The target is the UPF0102 protein Amme_005_081 from Acetobacteraceae, or possibly one domain of it: MRRPQRGQAAWLRGAAAEERAGTLLQAEGFTLLAARLRTPAGELDLVAADDLTLLVVEVKQRATLAAAATALTPRQSARILAGTAWLLATRPDWTRPNTRIDLILFDQAGDARRIRDVLRQMDS

The starting design is a 63-residue minibinder: MSEAEKEFREIFREVAKELGVNPEPYQYYLEILKKVYGKIKNPEHTREGMKIFLGYMKKEEEQ

Modelled complex:
């Protein structure tokens, strides 16, 4: 039995999407280090880590998942990278052998798609 | 030193000079670029990202 959640979903979409993304990361074995982390280049949506990887995740909402490969513009990509670089300079205790940037994309139906290592795929 | 590393460093110095920013405190950006991008496949995208990064750092220094 489905209930209408139109009003709740409308104003919670950003925060709810980030919470869902955080839950997905935790299920994969990552520890959440920060959400909405302020940097001089803007906010990073989620920062997480396991023993080997520092993971920065951008969370986006789009009408469909079809455009996942082009979900970030070059300027958005550069902003995320700049914020990540600043973060690692100011929090060396968060440094891991690997640093990776992923995208989690939600569509209007609430379905999610994860693009691992998203900047590498876009720049190649 | 790898070919990719030399190219990242050269572009970084060029952008820093263009913006009037001392690049030495920000060399750590190149390490992250290498981890995220690997090889430079599109130097113009790399240059644009460096401009954005160093521009933010310059603004932070002015505060």
């Amino acid at each position: 039995m489905r209930r209408p959640q139109r009003g709740q979903a409308a104003w919670l979409r950003g925060a709810a999407a980030e919470e869902r993304a955080g839950t997905l990361l935790q299920a994969e074995g990552f520890t959440l280090l920060a959400a909405r982390l302020r940097t001089p280049a803007g906010e990073l949506d989620l920062v997480a880590a396991d023993d080997l990887t520092l993971l920065v995740v951008e969370v986006k909402q789009r009408a469909t998942l079809a455009a996942a490969a082009t979900a970030l513009t070059p300027r958005q990509s550069a902003r995320i990278l700049a914020g990540t670089a600043w973060l690692l300079a100011t929090r060396p205790d968060w440094t891991r052998p690997n640093t990776r940037i992923d995208l989690i994309l939600f569509d209007q139906a609430g379905d999610a798609r994860r693009i691992r290592d998203v900047l590498r795929q876009m720049d190649s | 030193m790898s070919e990719a590393e030399k190219e990242f460093r050269e572009i970084f110095r060029e952008v820093a000079k263009e913006l009037g920013v001392n690049p030495e405190p920000y060399q750590y950006y190149l390490e992250i670029l290498k981890k995220v991008y690997g090889k430079i496949k599109n130097p113009e995208h790399t240059r644009e990202g460096m401009k954005i990064f160093l521009g933010y750092m310059k603004k932070e220094e002015e505060q």

The site centres on a helical stretch of the target, from about Pro74 to Ala89. Its small alanines, including Ala78, Ala82 and Ala85, leave room for a partner to come close, while Leu81, Trp86 and Leu88 offer larger nonpolar surfaces. Target loops form the border: Pro40 and Ala41, Thr95 to Pro97, and the tail from Leu119 to Ser124. The starting binder meets this surface with its second and third helices, which are joined by a short loop.

All structures and binding effects here are computed in silico, and none is measured. Each design makes one or two swaps in the binder and is compared with the parent, the best design so far.

Tyr29Met + His45Tyr underperforms the starting design by a wide margin in silico. In the parent, Tyr29 on helix 2 rests against the target's Leu81 and Ala85, and His45 on helix 3 just grazes the target's Asp123. The variant cannot be placed reliably on the target, so its contacts are unknown, and this design alone cannot divide the blame between the swaps.

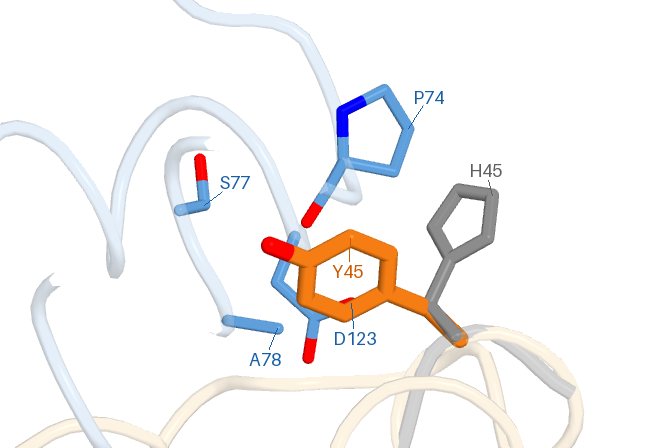
His45Tyr is overlaid on the parent's pose near target Pro74, Ser77, Ala78 and Asp123, with the old side chain gray, the new one orange and the target's residues blue. Throughout, dashed lines are the polar contacts of just the one model drawn; the text counts only contacts that most of the models share.

Tyr29Met alone is predicted to be deleterious, though less severely. Again no dependable pose emerges. Flexible methionine may be a poor substitute for tyrosine against the target's Leu81 and Ala85. The milder loss also suggests that His45Tyr adds harm of its own to the previous pair. The starting design remains the parent.

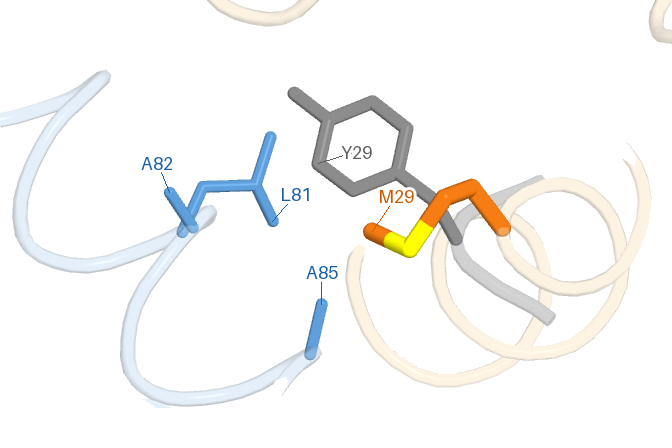
Tyr29Met is shown beside the target's Leu81, Ala82 and Ala85.

With Tyr37Met, computed binding goes up, and this design becomes the parent. Tyr37, on helix 2, lies against the target's Leu81, Leu119 and Asp123. Methionine keeps only the Leu81 contact, but the binder's loop residue Asn42 now reaches the target's Ser124. A slimmer side chain may let the loop settle differently against the target's tail, so a residue that touches less can still improve the whole.

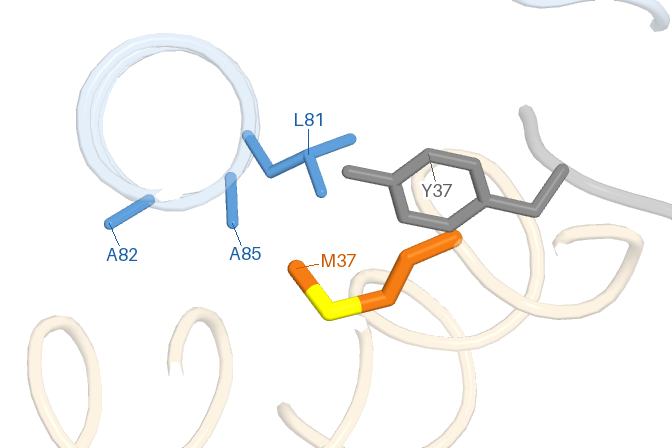
Tyr37Met appears near target Leu81, Ala82 and Ala85, with the old binder overlaid on the new pose.

Ile32Arg + His45Tyr is predicted to be strongly deleterious. Ile32 on helix 2 sits on a nonpolar patch formed by the target's Ala85, Leu88 and Ala89, and in this parent His45 hydrogen bonds to the backbone of the target's Ser124. The variant's placement is uncertain. Burying arginine's charge on that patch would probably be costly, although the tyrosine may contribute too.

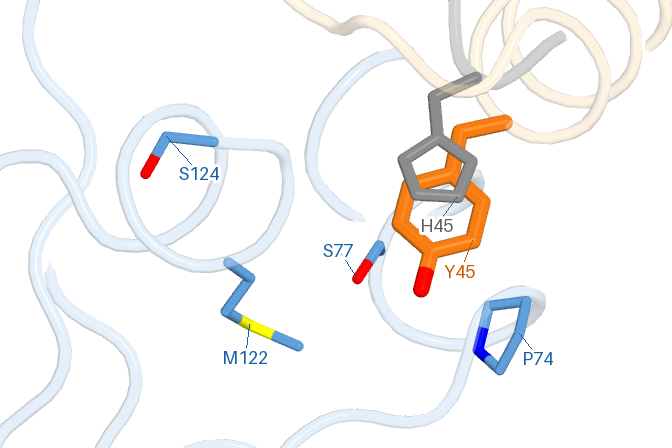
His45Tyr is shown with the target's Pro74, Ser77, Met122 and Ser124.

Phe53Ile sends computed binding sharply down. Phe53 projects from helix 3 onto the target's Ala82, Ala85 and Trp86, and with isoleucine there the binder finds no convincing position. Both side chains are hydrophobic, so shape is the likely issue: a broad, flat ring can cover the alanines and reach the tryptophan, where a shorter, branched chain may fall short.

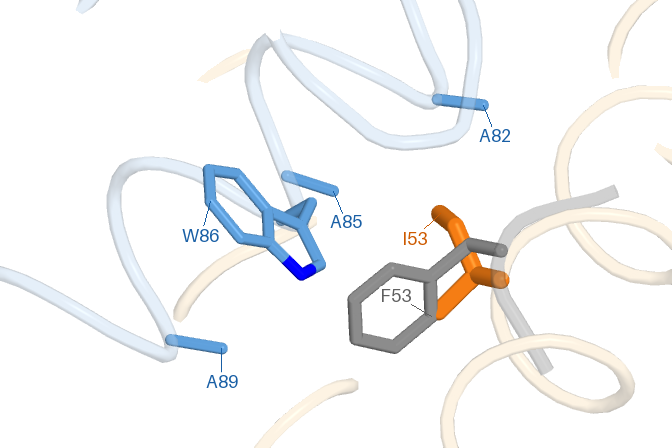
Phe53Ile is overlaid on the parent's pose beside target Ala82, Ala85, Trp86 and Ala89.

Ile40Val + Glu60Trp falls far below the parent in silico. The binder's Ile40, in the loop, touches the target's Leu81, while Glu60 on helix 3 has no lasting contact in this parent. Valine trims a carbon from the first, and tryptophan replaces a charge with a bulky ring at the second. Without a trustworthy pose, the contacts cannot say which matters.

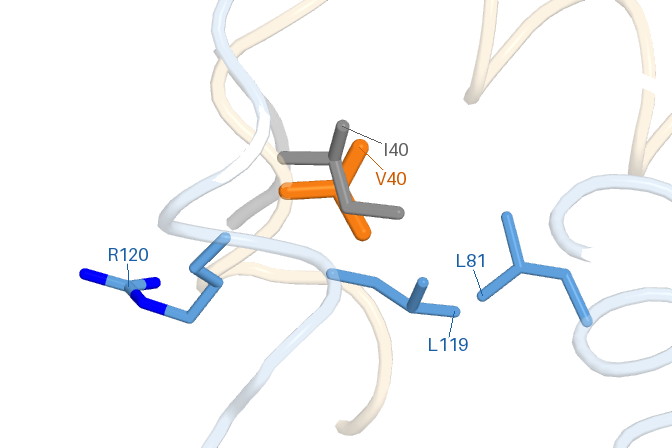
Ile40Val is laid onto the parent's pose near target Leu81, Leu119 and Arg120.

For Lys39Tyr + Phe53Lys, the prediction is a large loss of binding. The loop residue Lys39 lies along the target's Arg120 in the parent, and the variant has no well-defined pose. Putting a charged lysine where Phe53 covers the target's Ala82, Ala85 and Trp86 is a plausible cause, but the two swaps are not separated.

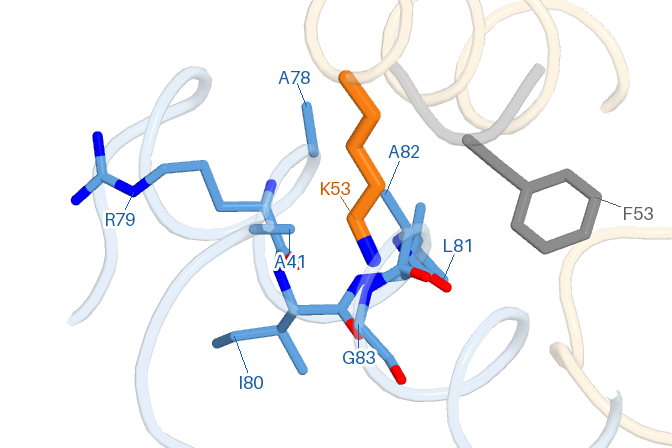
Phe53Lys is superimposed on the parent's pose, with target Ala41 and the stretch from Ala78 to Gly83.

Leu33Glu + Asn42Tyr underperforms badly in silico. Leu33 on helix 2 only brushes the target's Ala85, whereas glutamate presses on the target's Leu81, which the binder's Met37 leaves for the target's Leu119. Asn42 hydrogen bonds to the backbone of target Ser124, but tyrosine finds no stable partner. The binder's Lys41 does gain a contact with target Asp123. A charge against leucine and a lost hydrogen bond could each be responsible.

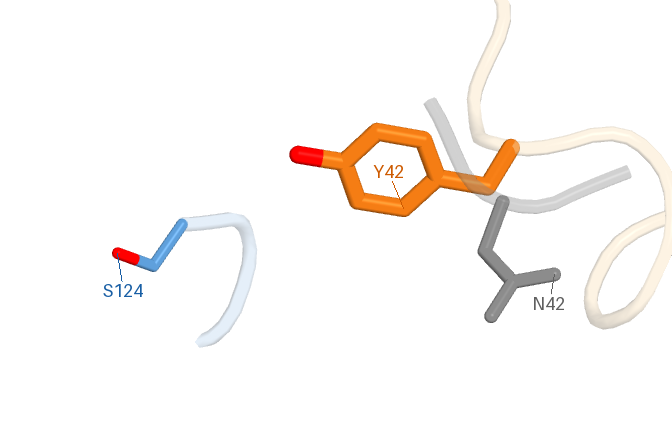
Asn42Tyr appears near target Ser124, with the old binder laid onto the new pose.

Asn42Leu by itself is predicted to be highly deleterious. No reliable complex is modelled. Leucine is close to asparagine in size but lacks the amide that bonds to the backbone of the target's Ser124. This single swap suggests that a polar link between the binder's loop and the target's tail helps hold the parent in place.

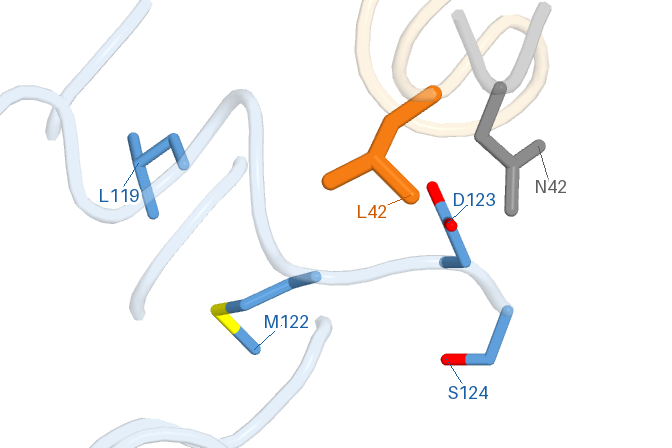
Asn42Leu is overlaid on the parent's pose beside target Leu119, Met122, Asp123 and Ser124.

Tyr29Val + Met37Phe is predicted to be neutral, and the parent stays. Tyr29 scarcely reaches the target's Ala89 in this parent, while valine meets the target's Ala85, Leu88 and Ala89. Phe37 keeps methionine's contact with target Leu81, adds Ile101 and Leu119, and forms a backbone-to-backbone hydrogen bond with target Gln121.

The whole pose shifts, however. Alongside other gains, the binder's Ile32, Val36 and Asn42 lose their packing against the target's Ala85, Leu81 and Ser124, respectively. Gains and losses appear to cancel, and in this combination position 29 manages without a ring.

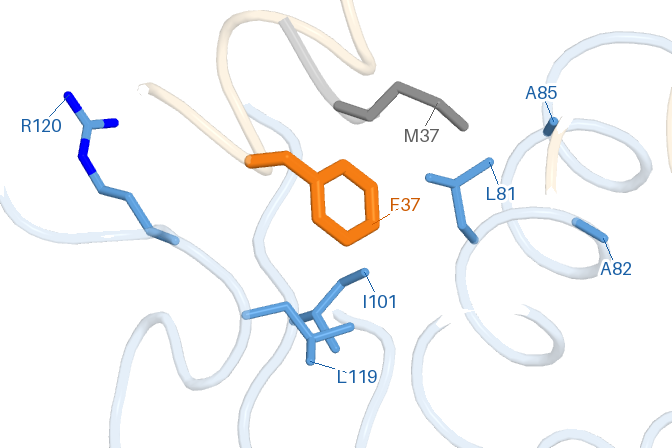
Met37Phe is shown among target residues including Leu81, Ala85, Ile101 and Leu119.

Computed binding drops steeply with Val36Gln + Phe53Trp. Val36 on helix 2 fits against the target's Leu81, Thr84 and Ala85, next to the patch under Phe53. Glutamine is longer and polar, and tryptophan, though aromatic, is larger than phenylalanine. Either could spoil a close fit, but the variant's pose is too uncertain to tell.

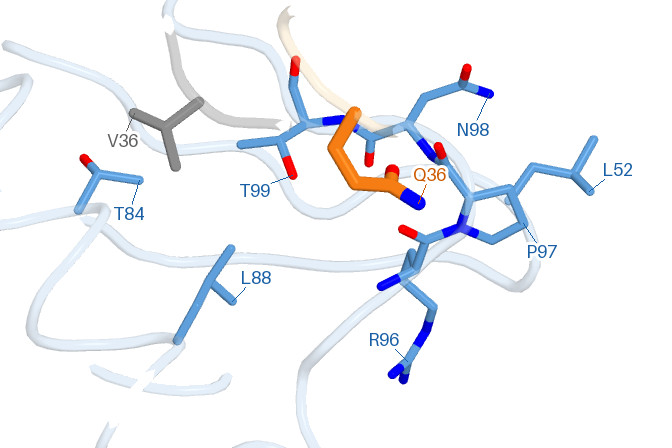
Val36Gln is laid onto the parent's pose near target residues including Thr84, Leu88 and Arg96 to Thr99.

His45Leu outperforms the parent by a wide margin in silico and is carried forward. Histidine's hydrogen bond to the backbone of target Ser124 gives way to leucine nestling against Ser77, Ala78 and Leu81 on the target helix. The binder's loop also engages: Ile40 meets target Leu119, and Lys41 makes a backbone-to-backbone hydrogen bond with target Arg120, although this brings like charges together. Leucine probably extends the nonpolar core of the interface in a way that the bulkier, hydroxyl-bearing tyrosine does not.

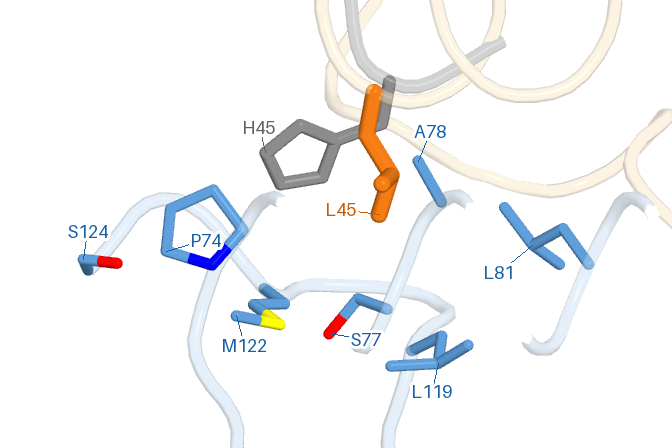
His45Leu is shown with target residues including Ser77, Ala78, Leu81 and Ser124.

Lys35Gly + Met37Phe lowers computed binding. Lys35 on helix 2 lies against the target's Thr95 and hydrogen bonds to the backbone of its Arg96 and Pro97, whereas glycine merely skims target Thr99. Phe37 touches target Leu81, as methionine does. The binder's Lys39 gains a salt bridge to target Asp117 and a hydrogen bond to the backbone of target Thr99, while Ile32 slips off target Ala85. Losing Lys35's bonds, along with glycine's tendency to loosen helices, may outweigh the gains, though neither swap is isolated.

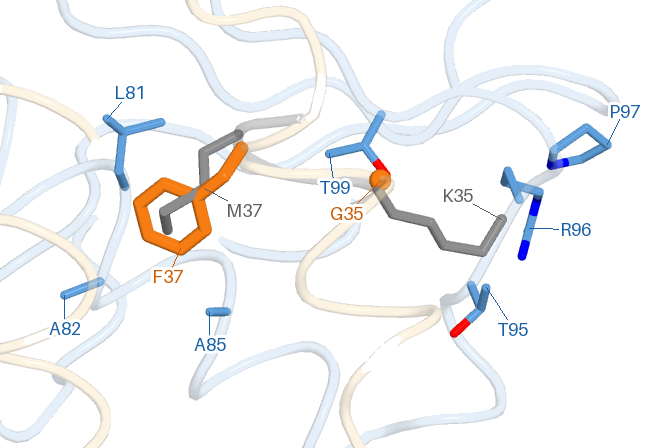
Lys35Gly + Met37Phe appears with target residues including Leu81, Thr95, Arg96, Pro97 and Thr99.

Phe53Met + Glu60Phe is predicted to be severely deleterious. In this parent, Phe53 spans the target's Ala82, Ala85, Trp86 and Ala89, and Glu60 hydrogen bonds to that same Trp86. The swaps remove both the ring at 53 and the hydrogen bond acceptor at 60, which may be why the variant has no clear docking position.

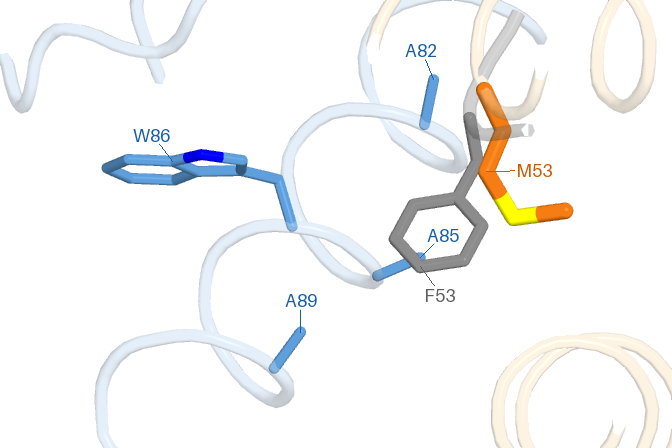
Phe53Met is shown against the target's Ala82, Ala85, Trp86 and Ala89.

Tyr28Lys + Tyr56Ile is predicted to be beneficial, and both swaps enter the parent. Position 28 on helix 2 makes no persistent contact before or after. On helix 3, isoleucine keeps Tyr56's packing against the target's Pro40 and Ala41 but gives up a hydrogen bond to the Pro40 backbone. The binder's Ile40 also loses touch with target Leu119. These contacts do not explain the gain, and neither swap can be credited alone.

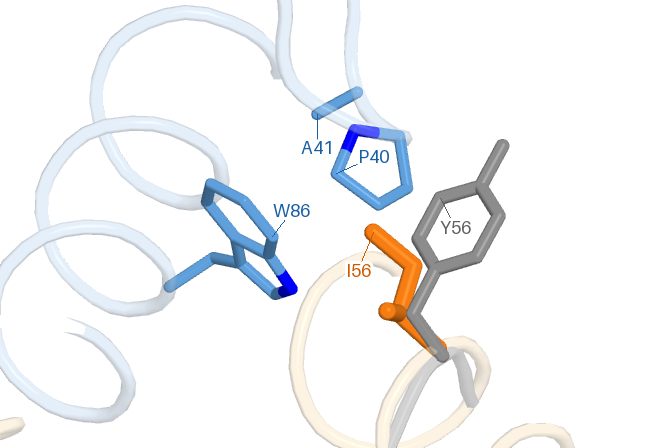
Tyr56Ile is shown beside the target's Pro40, Ala41 and Trp86.

Lys41Thr leaves computed binding about level and is not kept. Threonine preserves the loop's backbone-to-backbone bond with target Arg120, adds a hydrogen bond to that residue's backbone and removes the neighbouring positive charge. It also gives up lysine's packing against the target's Arg120 and Gln121. The trade looks even, perhaps because the main-chain bond, available to either residue, matters most.

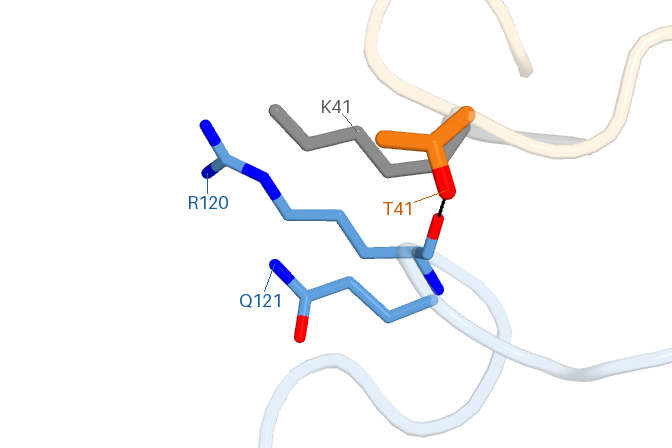
Lys41Thr appears next to the target's Arg120 and Gln121.

Ile52His + Phe53Asn greatly underperforms in silico. Ile52 covers the target's Ala78, Arg79 and Ala82, and its helix 3 neighbour Phe53 continues that cover as far as target Ala89. The variant cannot be positioned with any certainty. Both replacements are more polar, and would probably shed water on this alanine-rich surface with few hydrogen bonds in return.

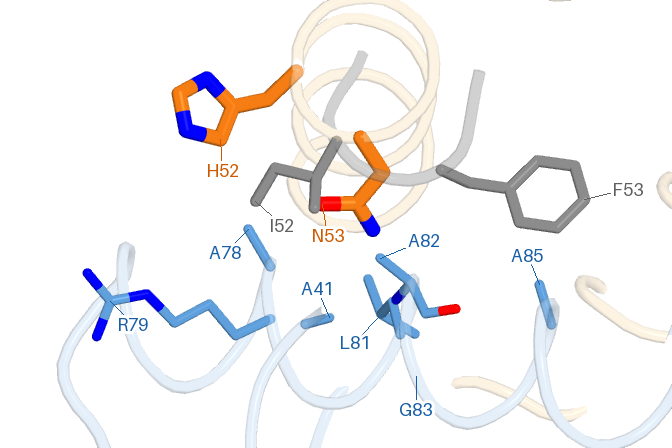
Ile52His + Phe53Asn is overlaid on the parent's pose near target residues including Ala78, Arg79, Ala82 and Ala85.

Pro43Leu + Thr46Ile is predicted to be neutral, so the parent is unchanged. Neither helix 3 position holds a steady contact with the target, before or after. Nearby, the binder's Ile40 regains target Leu119, while Lys41 stops packing against target Arg120. These positions probably tolerate the swaps because they lie outside the interface.

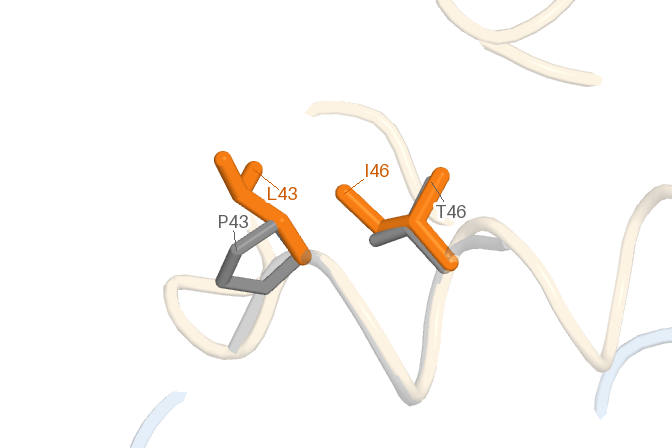
Pro43Leu + Thr46Ile is shown with no target residue close enough to draw.

Gly49Ser performs about like the parent in silico and is not carried forward. Gly49 on helix 3 sits at the edge of contact with the target's Ala78, Leu81 and Ala82. Serine leans on Leu81, while the binder's Lys41 loses its packing against target Arg120. There seems to be room for a small side chain here, with no evident reward.

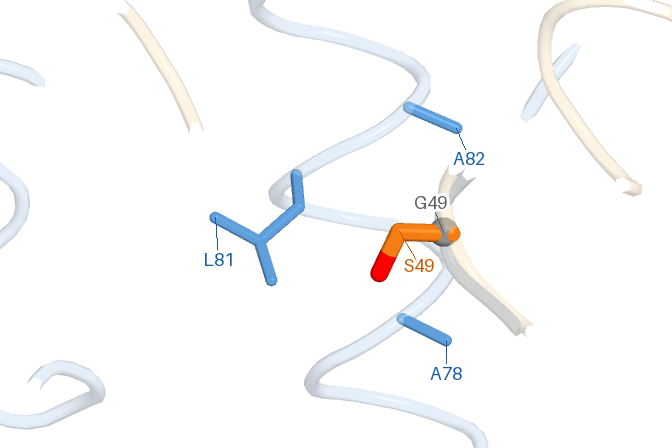
Gly49Ser is shown facing the target's Ala78, Leu81 and Ala82.

The best design overall carries Tyr28Lys + Tyr37Met + His45Leu + Tyr56Ile. It far outperforms the starting design in silico, and its interface is modelled with confidence.

Its sequence is: MSEAEKEFREIFREVAKELGVNPEPYQKYLEILKKVMGKIKNPELTREGMKIFLGIMKKEEEQ

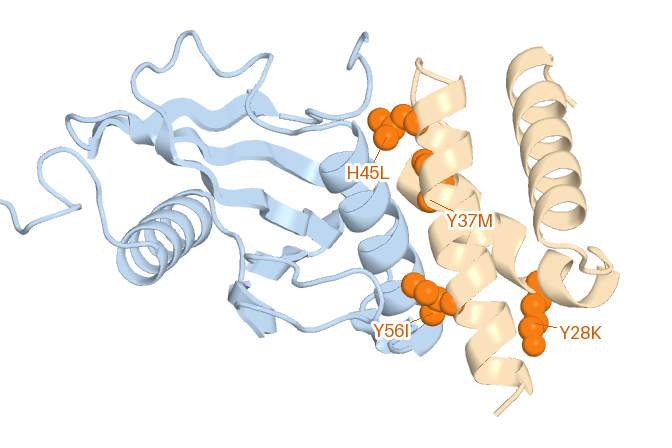
The final complex shows the target in pale blue and the binder in pale orange, with side chains that differ from the start as orange spheres.

For this target, the predictions favor a well-fitted nonpolar face along the target helix from Ser77 to Ala89. Binder helix 3 supplies Leu45, Ile52 and Phe53, while Ile32, Val36, Met37 and Ile40 complete the face from helix 2 and the loop. Single swaps give the clearest guidance: leucine over histidine at 45, methionine over tyrosine at 37, and phenylalanine over isoleucine at 53. Isoleucine at 56 appears to suit the target's Pro40 and Ala41, though its predicted benefit is seen only together with Lys28.

Around that face, the predictions favor polar groups that reach the target's backbone. The binder's Lys35 bonds to target Arg96 and Pro97, the main chain at 41 pairs with target Arg120, and Asn42 holds the target's tail, at Met122 in the best design. The binder's Glu60 adds a hydrogen bond to target Trp86. Positions 41, 43, 46 and 49 accept the swaps tried with little computed change.

The predictions argue against replacing Phe53, since every design that does so falls far behind, and against trading Asn42 for a hydrophobic residue. Methionine at 29 is also disfavored in the starting design. With less certainty, because these swaps come in pairs, the predictions also discourage tyrosine at 45, glycine at 35, and charged or polar side chains at 32, 33, 36 and 52.